Substitutions in a minibinder designed against integration host factor subunit beta

The target was integration host factor subunit beta from a Verrucomicrobiales bacterium.

Target sequence: MFPIEEHHTLTKKGIAQYVSQQEGTERPVSQHDLQVIVHHTLDCISDALAEGRKVELRNFGVFDVVTRKARVGRNPKKPTVTVQIPPKKTVRFRPGKELKSAVSHLGLAE

Starting minibinder sequence: GGGYNFNFDFEGLSPERVALKIIAAAFLLAWILFEAKTLSPQQIQFAEDFLKAIQKAFEKNRDKFDDDQREVAEGLLKIATVLLEKRKNQ

A model of the two together, with the target as the first chain:
């Protein structure tokens, strides 16, 4: 449990709180200190996702862990044989309205 | 200052944790670039070096991603690339 955050959603405030408690953040920022802050921020986000927690940043988007349902597939080499595909946790990023607008004007679509 | 040197440490991490760390990096960079109104030349250099490091790590570790994770990483890297170009032209 993060010392300050108690629920499953990681927010901008939660990231700042996590990072501010890490070693190397108590002084004016140098290039070295910036790299340390980035490192801890990455660990904060990746740990939250590994724990199944949502990372929500207002106006930017939501990064969450979703479970893909169990489903039936087939082997392309043996198409009459079905196989069970078990449930799987994975990650999904859902961009917010403002992010979609900011990138749609620059030709991001493929 | 000079350029920034990002080195990801993946020692001892499962493939899933490696993929999540690279995704988190792409997400963080895209978010920083989204929130920034303007960037100094030093901040642009930081973002360029960070983007290059993430892309290198992603390409070296593609086999650790499942299809959904790869799609998310590629999407976030595209978003970061577009936002970086926008900030460089502001």
């Amino acid at each position: 449990m993060f010392p300050i955050e108690e629920h499953h959603t990681l927010t901008k405030k939660g990231i700042a709180q996590y990072v501010s408690q890490q070693e190397g953040t108590e002084r004016p920022v140098s290039q070295h200190d910036l790299q340390v802050i980035v490192h801890h921020t990455l660990d904060c986000i990746s740990d939250a996702l590994a724990e199944g927690r949502k990372v929500e940043l207002r106006n930017f988007g939501v990064f969450d862990v979703v479970t893909r349902k169990a489903r039936v597939g087939r082997n392309p080499k043996k198409p009459t044989v079905t196989v069970q595909i078990p449930p799987k946790k994975t990650v999904r990023f859902r961009p917010g309205k403002e992010l979609k607008s900011a990138v749609s004007h620059l030709g991001l679509a493929e | 200052g000079g350029g920034y040197n990002f080195n990801f440490d993946f020692e001892g991490l499962s493939p899933e944790r490696v993929a999540l760390k690279i995704i988190a990096a792409a997400f963080l960079l895209a978010w920083i670039l989204f929130e920034a109104k303007t960037l100094s030349p030093q901040q642009i250099q930081f973002a360029e070096d960070f983007l290059k490091a993430i892309q290198k790590a992603f390409e070296k570790n593609r086999d650790k991603f499942d299809d959904d994770q790869r799609e998310v990483a590629e999407g976030l890297l595209k978003i970061a690339t577009v936002l970086l170009e926008k900030r460089k032209n502001q």

All structures and binding outcomes described here were predicted by computation, and none was measured in an experiment.

The first variant changed Asp68 to Glu in helix 3 of the binder and scored about level with the starting sequence, which remained the working design. Both side chains formed a salt bridge with target Arg68 and lay against target Thr90. Glutamate keeps the negative charge while adding one methylene group, and the site appeared to accept either length.

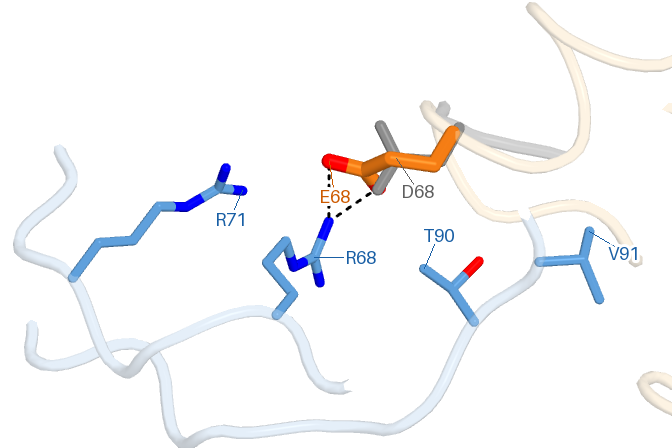
Binder Asp68 to Glu, with the old side chain in gray, the new one in orange, and target Arg68, Arg71, Thr90 and Val91 in blue. The close-ups each come from a single predicted structure, whose polar contacts are dashed; only those that persist from model to model count as bonds in the text.

Lys86 to Ala, further along helix 3, also made no appreciable difference and was not kept. Alanine still touched target Leu106, although binder Val72 lost its contact with target Arg92. The long, charged part of the lysine therefore seemed to contribute little.

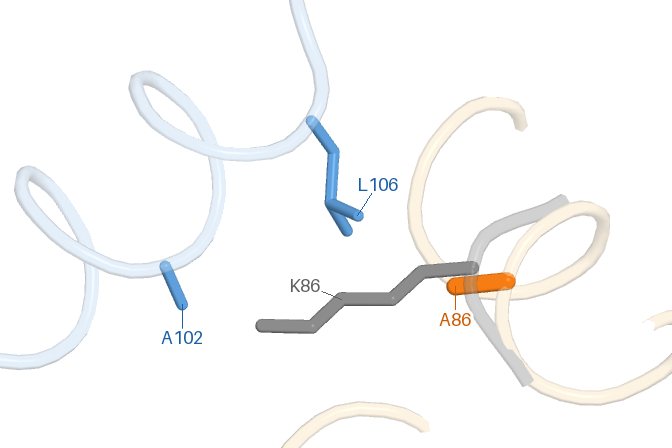
Binder Lys86 to Ala beside target Ala102 and Leu106.

Changing Asp66 to Gln, in the loop before helix 3, gave a comparable predicted binder, and the working design stayed as it was. The aspartate had formed a salt bridge with target Lys88, whereas the neutral glutamine only grazed target Lys88, Lys89 and Thr90. Binder Asp68 and Val72 also parted from target Thr90 and Arg92, respectively. The Lys88 bridge was apparently dispensable in this background.

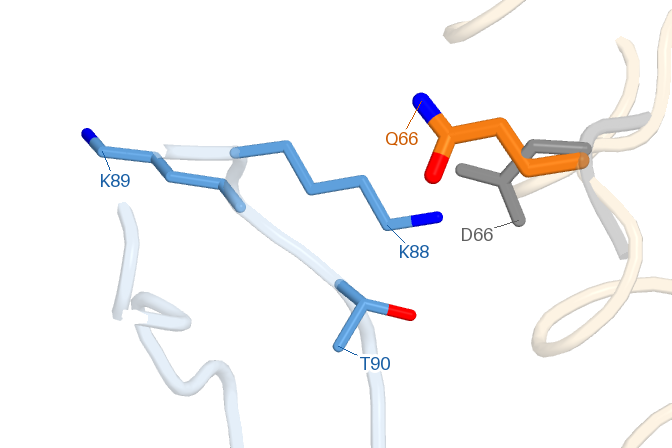
Binder Asp66 to Gln near target Lys88, Lys89 and Thr90.

Phe6 to Glu, in the binder's N-terminal loop, left the score essentially unchanged and was set aside. A marginal contact with target Val38 gave way to a salt bridge with target Lys12. Meanwhile, binder Tyr4 lost contact with target Gln31 and binder Phe50 with target Leu42, which may have offset the new charge pair.

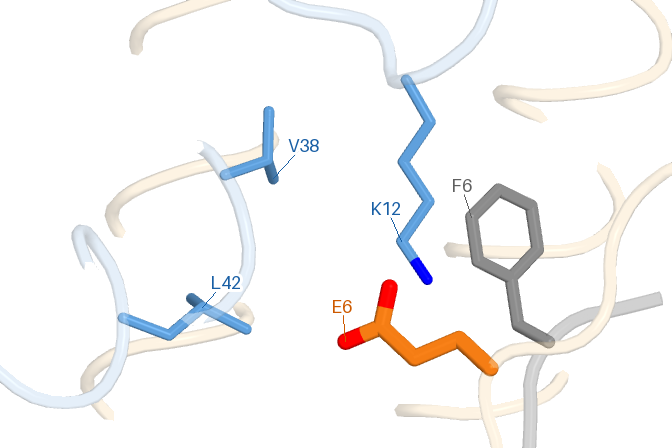
Binder Phe6 to Glu with target Lys12, Val38 and Leu42.

A variant combining Ala30 to Phe in helix 1 with Leu76 to Met in helix 3 scored far below the working design and was discarded. Binder Ala30 had rested against target Phe60, and binder Leu76 against target Phe63 and Phe93. The variant could not be placed reliably on the target, so its contacts were unknown. A phenyl ring in place of a methyl group may have crowded this aromatic patch, but the two substitutions were not tested separately.

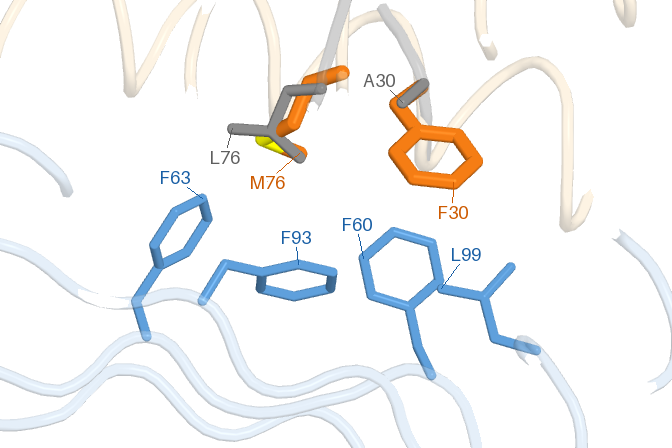
Binder Ala30 to Phe and Leu76 to Met with target Phe60, Phe63, Phe93 and Leu99.

Ala25 to Trp, in helix 1, produced a poorer predicted binder and was rejected. The alanine had sat directly against target Leu42, and with tryptophan the model gave no dependable arrangement of the complex. Although tryptophan is hydrophobic, its indole ring was probably too large for this space.

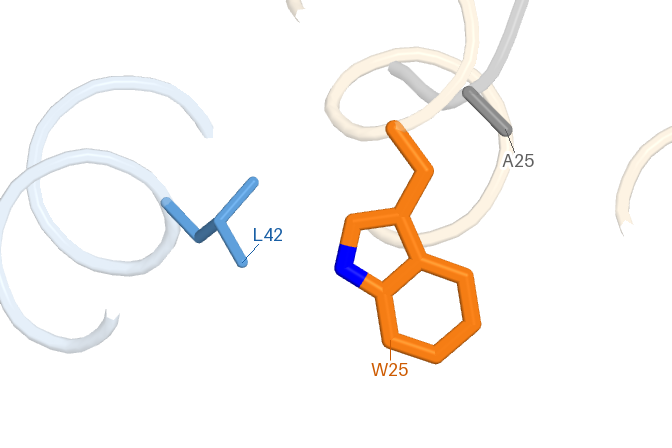
Binder Ala25 to Trp next to target Leu42.

With Ala30 to Ser in helix 1, the score was about the same, and alanine was retained. Serine preserved the contact with target Phe60, while binder Val72 and Ile79 lost theirs with target Arg92 and Leu108, respectively. Position 30 evidently tolerated some polarity in a small side chain.

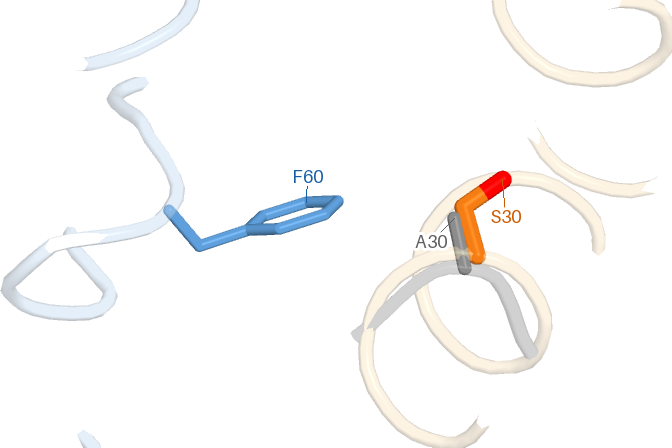
Binder Ala30 to Ser beside target Phe60.

Ala24 to Tyr together with Phe34 to Met, both in helix 1, was greatly inferior by the score, and neither was kept. Binder Ala24 had nestled against target Ile45 and Ser46, while binder Phe34 had covered target Asn59, Phe60, Glu98 and Leu99. No trustworthy binding geometry emerged for the variant. Tyrosine may have wedged the helix away from the target, though loss of the ring at position 34 could also have contributed.

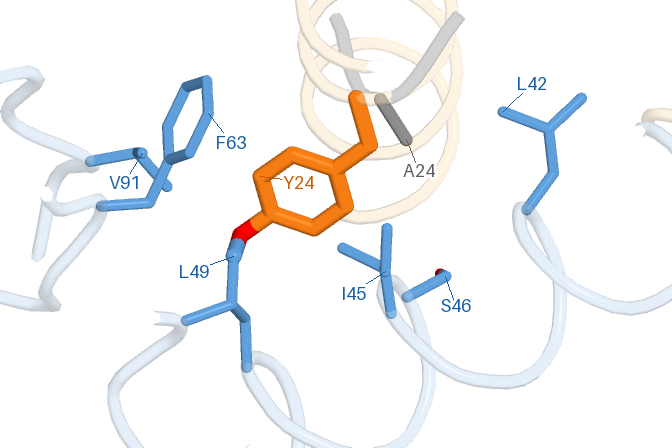
Binder Ala24 to Tyr with target Leu42, Ile45, Ser46, Leu49, Phe63 and Val91.

Pairing Asp68 to Glu with Lys78 to Gln in helix 3 gave a variant that scored on a par with the working design and did not replace it. Binder Glu68 again bridged to target Arg68. Position 78 gave up a salt bridge with target Glu110 and a contact with target Leu108, touching target Leu106 instead. That charge pair near the end of the target chain thus seemed to matter little.

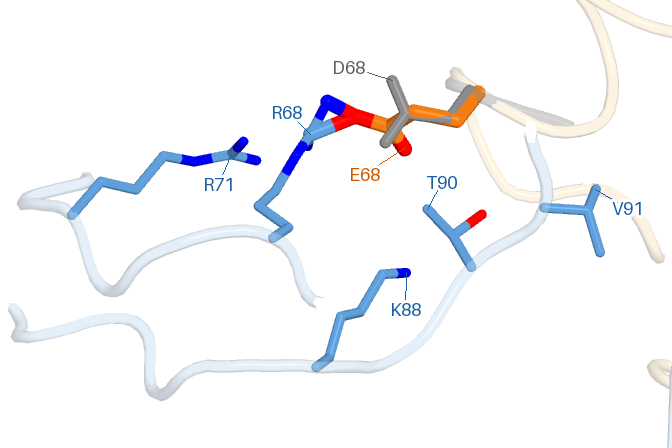
Binder Asp68 to Glu among target Arg68, Arg71, Lys88, Thr90 and Val91.

Gln42 to Glu in helix 2, combined with Gln69 to Glu in helix 3, scored above the starting sequence and became the working design. The contacts did not explain the gain. Binder position 42 lost its faint contact with target Gln31, and position 69 only skimmed target Thr90 and Val91 both before and after. Binder Val72 also lost contact with target Arg92, as did binder Leu76 with target Phe63. The added negative charge may have complemented the target's lysines and arginines at longer range, but neither substitution could be credited alone.

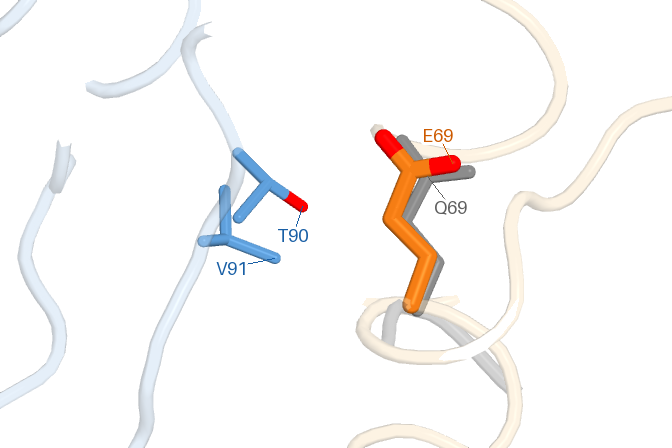
Binder Gln69 to Glu near target Thr90 and Val91.

On this new background, Ala24 to Met in helix 1 with Phe46 to Tyr in helix 2 made a far poorer predicted binder and was dropped. Binder Ala24 had contacted target Ile45 and Ser46, and binder Phe46 had lain against target Leu34 and Val38. The variant's position on the target was too uncertain to assign contacts. Both variants that enlarged Ala24 fared badly, which suggested a tight space, but each carried a second substitution. Here the tyrosine hydroxyl might also have been unfavorable against nonpolar neighbors.

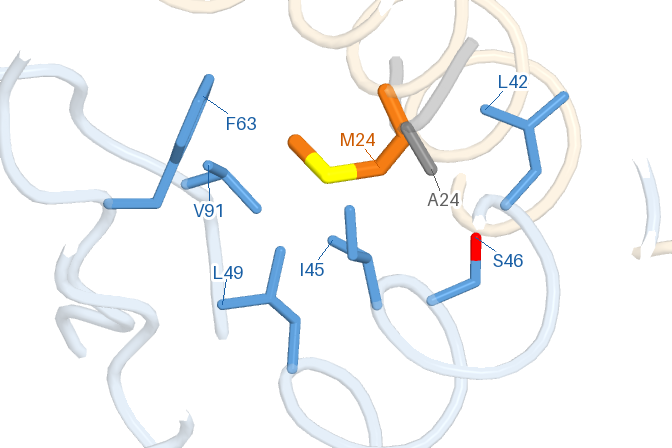
Binder Ala24 to Met with target Leu42, Ile45, Ser46, Leu49, Phe63 and Val91.

Trp31 to Leu, in helix 1, scored below the working design, so tryptophan stayed. The indole had spanned target Lys12, Ile15, Leu57 and Phe60, whereas leucine reached only Leu57 and Phe60. A salt bridge appeared between binder Glu35 and target Lys12 but apparently could not make up for the lost aromatic surface.

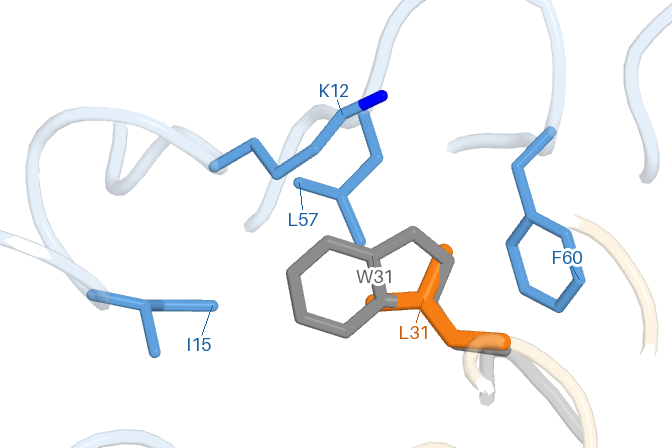
Binder Trp31 to Leu with target Lys12, Ile15, Leu57 and Phe60.

The loop substitution Asp66 to His was inferior by the score and was not adopted. In the working design, the aspartate made a salt bridge with target Lys88 and a hydrogen bond to target Thr90, while histidine merely brushed Lys88. Binder Asp68 also lost contact with target Thr90, although binder Leu28 gained one with target Ile45 and binder Glu35 bridged to target Lys12. Because glutamine had been tolerated here, loss of charge alone was an unlikely explanation. The imidazole ring may have fitted poorly, or the aspartate may have mattered more in this background.

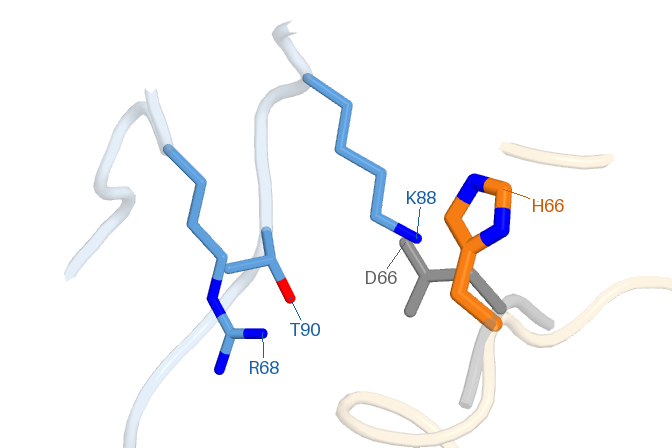
Binder Asp66 to His near target Arg68, Lys88 and Thr90.

Phe27 to Ile, in helix 1, scored far above the working design and was carried forward with Glu42 and Glu69. The phenylalanine had contacted a hydrophobic cluster of target Ile45, Val55, Leu57, Phe60, Phe63 and Phe93, of which isoleucine retained only Ile45 and Phe63. Around it, binder Val72 gained contact with target Phe93, binder Leu76 reached target Phe60, and binder Glu35 formed a salt bridge with target Lys12. Binder Ile23 and Val72 both lost contact with target Phe63. The smaller, branched side chain may have relieved crowding and let helices 1 and 3 settle more favorably, even though it touched less of the target itself.

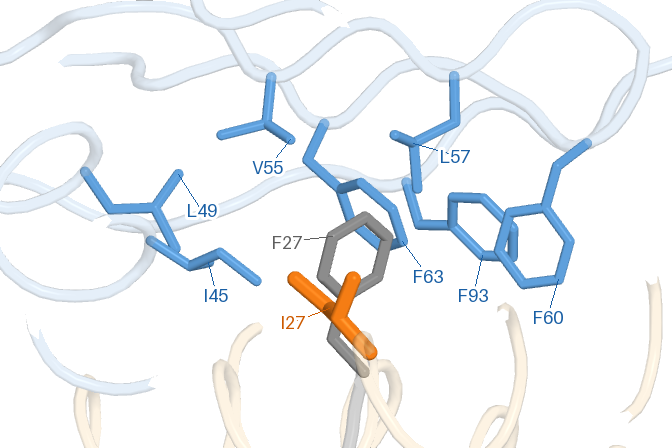
Binder Phe27 to Ile among target Ile45, Leu49, Val55, Leu57, Phe60, Phe63 and Phe93.

Combining Phe6 to Ile in the N-terminal loop with Ile79 to Lys in helix 3 yielded a poorer predicted binder than the updated working design, which was retained. Binder Ile6 made firmer contact with target Val38, while binder Phe46 lost its own, and binder Phe34 gained contact with target Ala102. The lysine lay against target Leu99 and Val103, as the isoleucine had. Placing a charge on that nonpolar surface was a plausible cost, but it could not be separated from the effect of position 6.

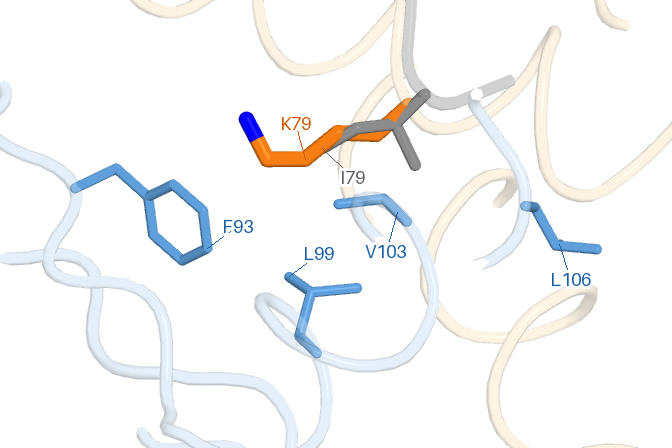
Binder Ile79 to Lys with target Phe93, Leu99, Val103 and Leu106.

Tyr4 to Leu, in the N-terminal loop, was roughly equivalent by the score and was not taken up. Leucine kept the contacts with target Gln31 and Gln35 but not with target Leu34, and the backbone hydrogen bond from binder Gly3 to target Gln31 disappeared. This edge of the interface did not seem to require an aromatic ring.

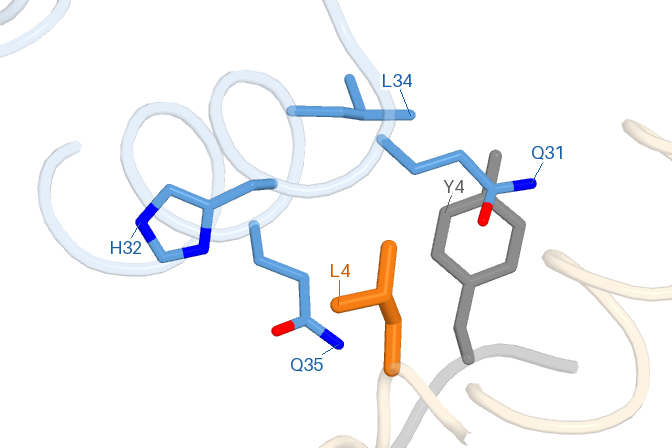
Binder Tyr4 to Leu beside target Gln31, His32, Leu34 and Gln35.

Arg17 to Lys in helix 1, together with Asp68 to Glu in helix 3, scored much like the working design, which again stood. Arginine had formed a salt bridge with target Asp47 and touched target Ala50, but lysine scarcely reached either. Binder Glu68 kept the contact with target Thr90 and added a salt bridge with target Arg68, which the aspartate lacked in this background. Binder Ala24 also gained contact with target Leu42. The lost and gained bridges may have cancelled, or both may have been minor.

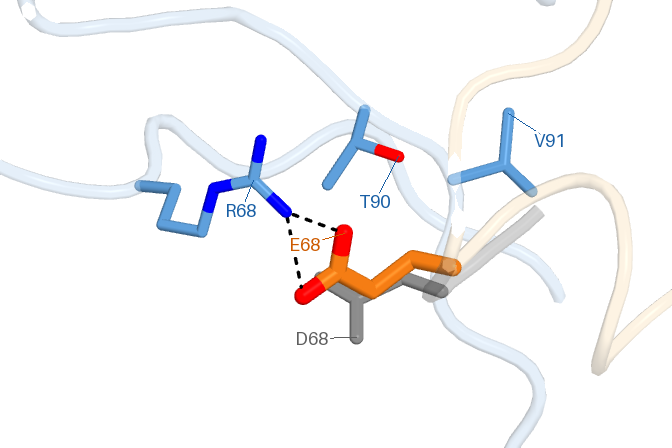
Binder Asp68 to Glu with target Arg68, Thr90 and Val91.

Changing Phe34 to Lys in helix 1 gave a variant that scored below the working design and was rejected. Lysine maintained contact with target Phe60, Glu98 and Leu99, exchanged target Asn59 for Ala102, and formed a salt bridge with Glu98. Binder Ala24 again gained contact with target Leu42. The new charge pair probably did not repay the cost of replacing a hydrophobic ring beside target Phe60 and Leu99.

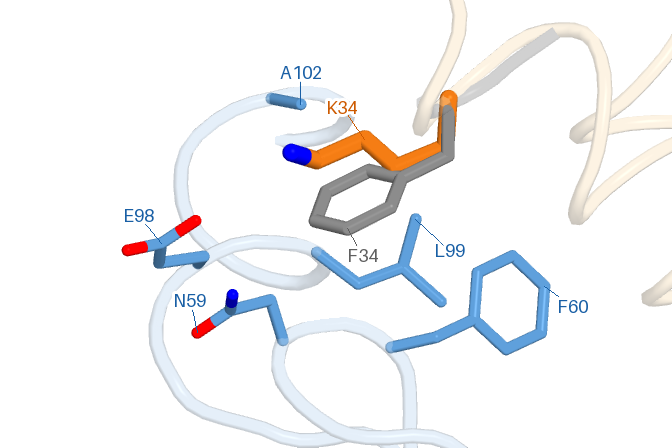
Binder Phe34 to Lys with target Asn59, Phe60, Glu98, Leu99 and Ala102.

The best design overall carried Phe27 to Ile, Gln42 to Glu and Gln69 to Glu. It was a far better predicted binder than the starting sequence, and its interface was modelled with confidence.

Final sequence: GGGYNFNFDFEGLSPERVALKIIAAAILLAWILFEAKTLSPEQIQFAEDFLKAIQKAFEKNRDKFDDDEREVAEGLLKIATVLLEKRKNQ

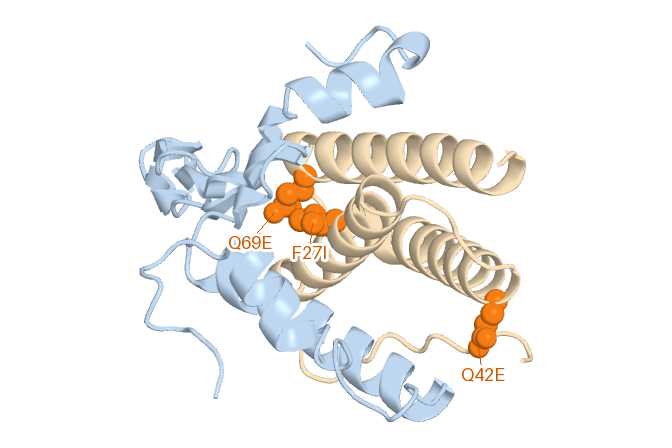
The final complex, with the target in pale blue, the binder in pale orange and the substituted side chains Ile27, Glu42 and Glu69 as orange spheres.

Taken together, the predictions favored a binder that covered the target's hydrophobic surface with side chains of well-matched size, chiefly from helix 1. Binder position 27 did much better with isoleucine than with phenylalanine against target Ile45 and Phe63. Aromatic rings were preferred to the alternatives tried at binder Trp31, which reached from target Lys12 and Ile15 to Leu57 and Phe60, and at binder Phe34, beside target Phe60 and Leu99. A small residue was favored at binder position 25, facing target Leu42, and probably at positions 24 and 30, although those were enlarged only in paired variants. Binder Leu20, Leu28, Phe46, Phe50, Val72, Leu76 and Ile79 extended the nonpolar interface, but their individual requirements were not isolated.

At the margins, the predictions favored glutamates at binder positions 42 and 69 as a pair and tolerated changes at positions 4, 6, 17, 68, 78 and 86. They argued against bulky residues at the alanine sites, leucine at position 31, histidine at 66, and lysine at 34 and possibly 79. A new salt bridge was not in itself enough to improve predicted binding, and the largest gain came from adjusting the shape of one hydrophobic side chain in the core of the interface.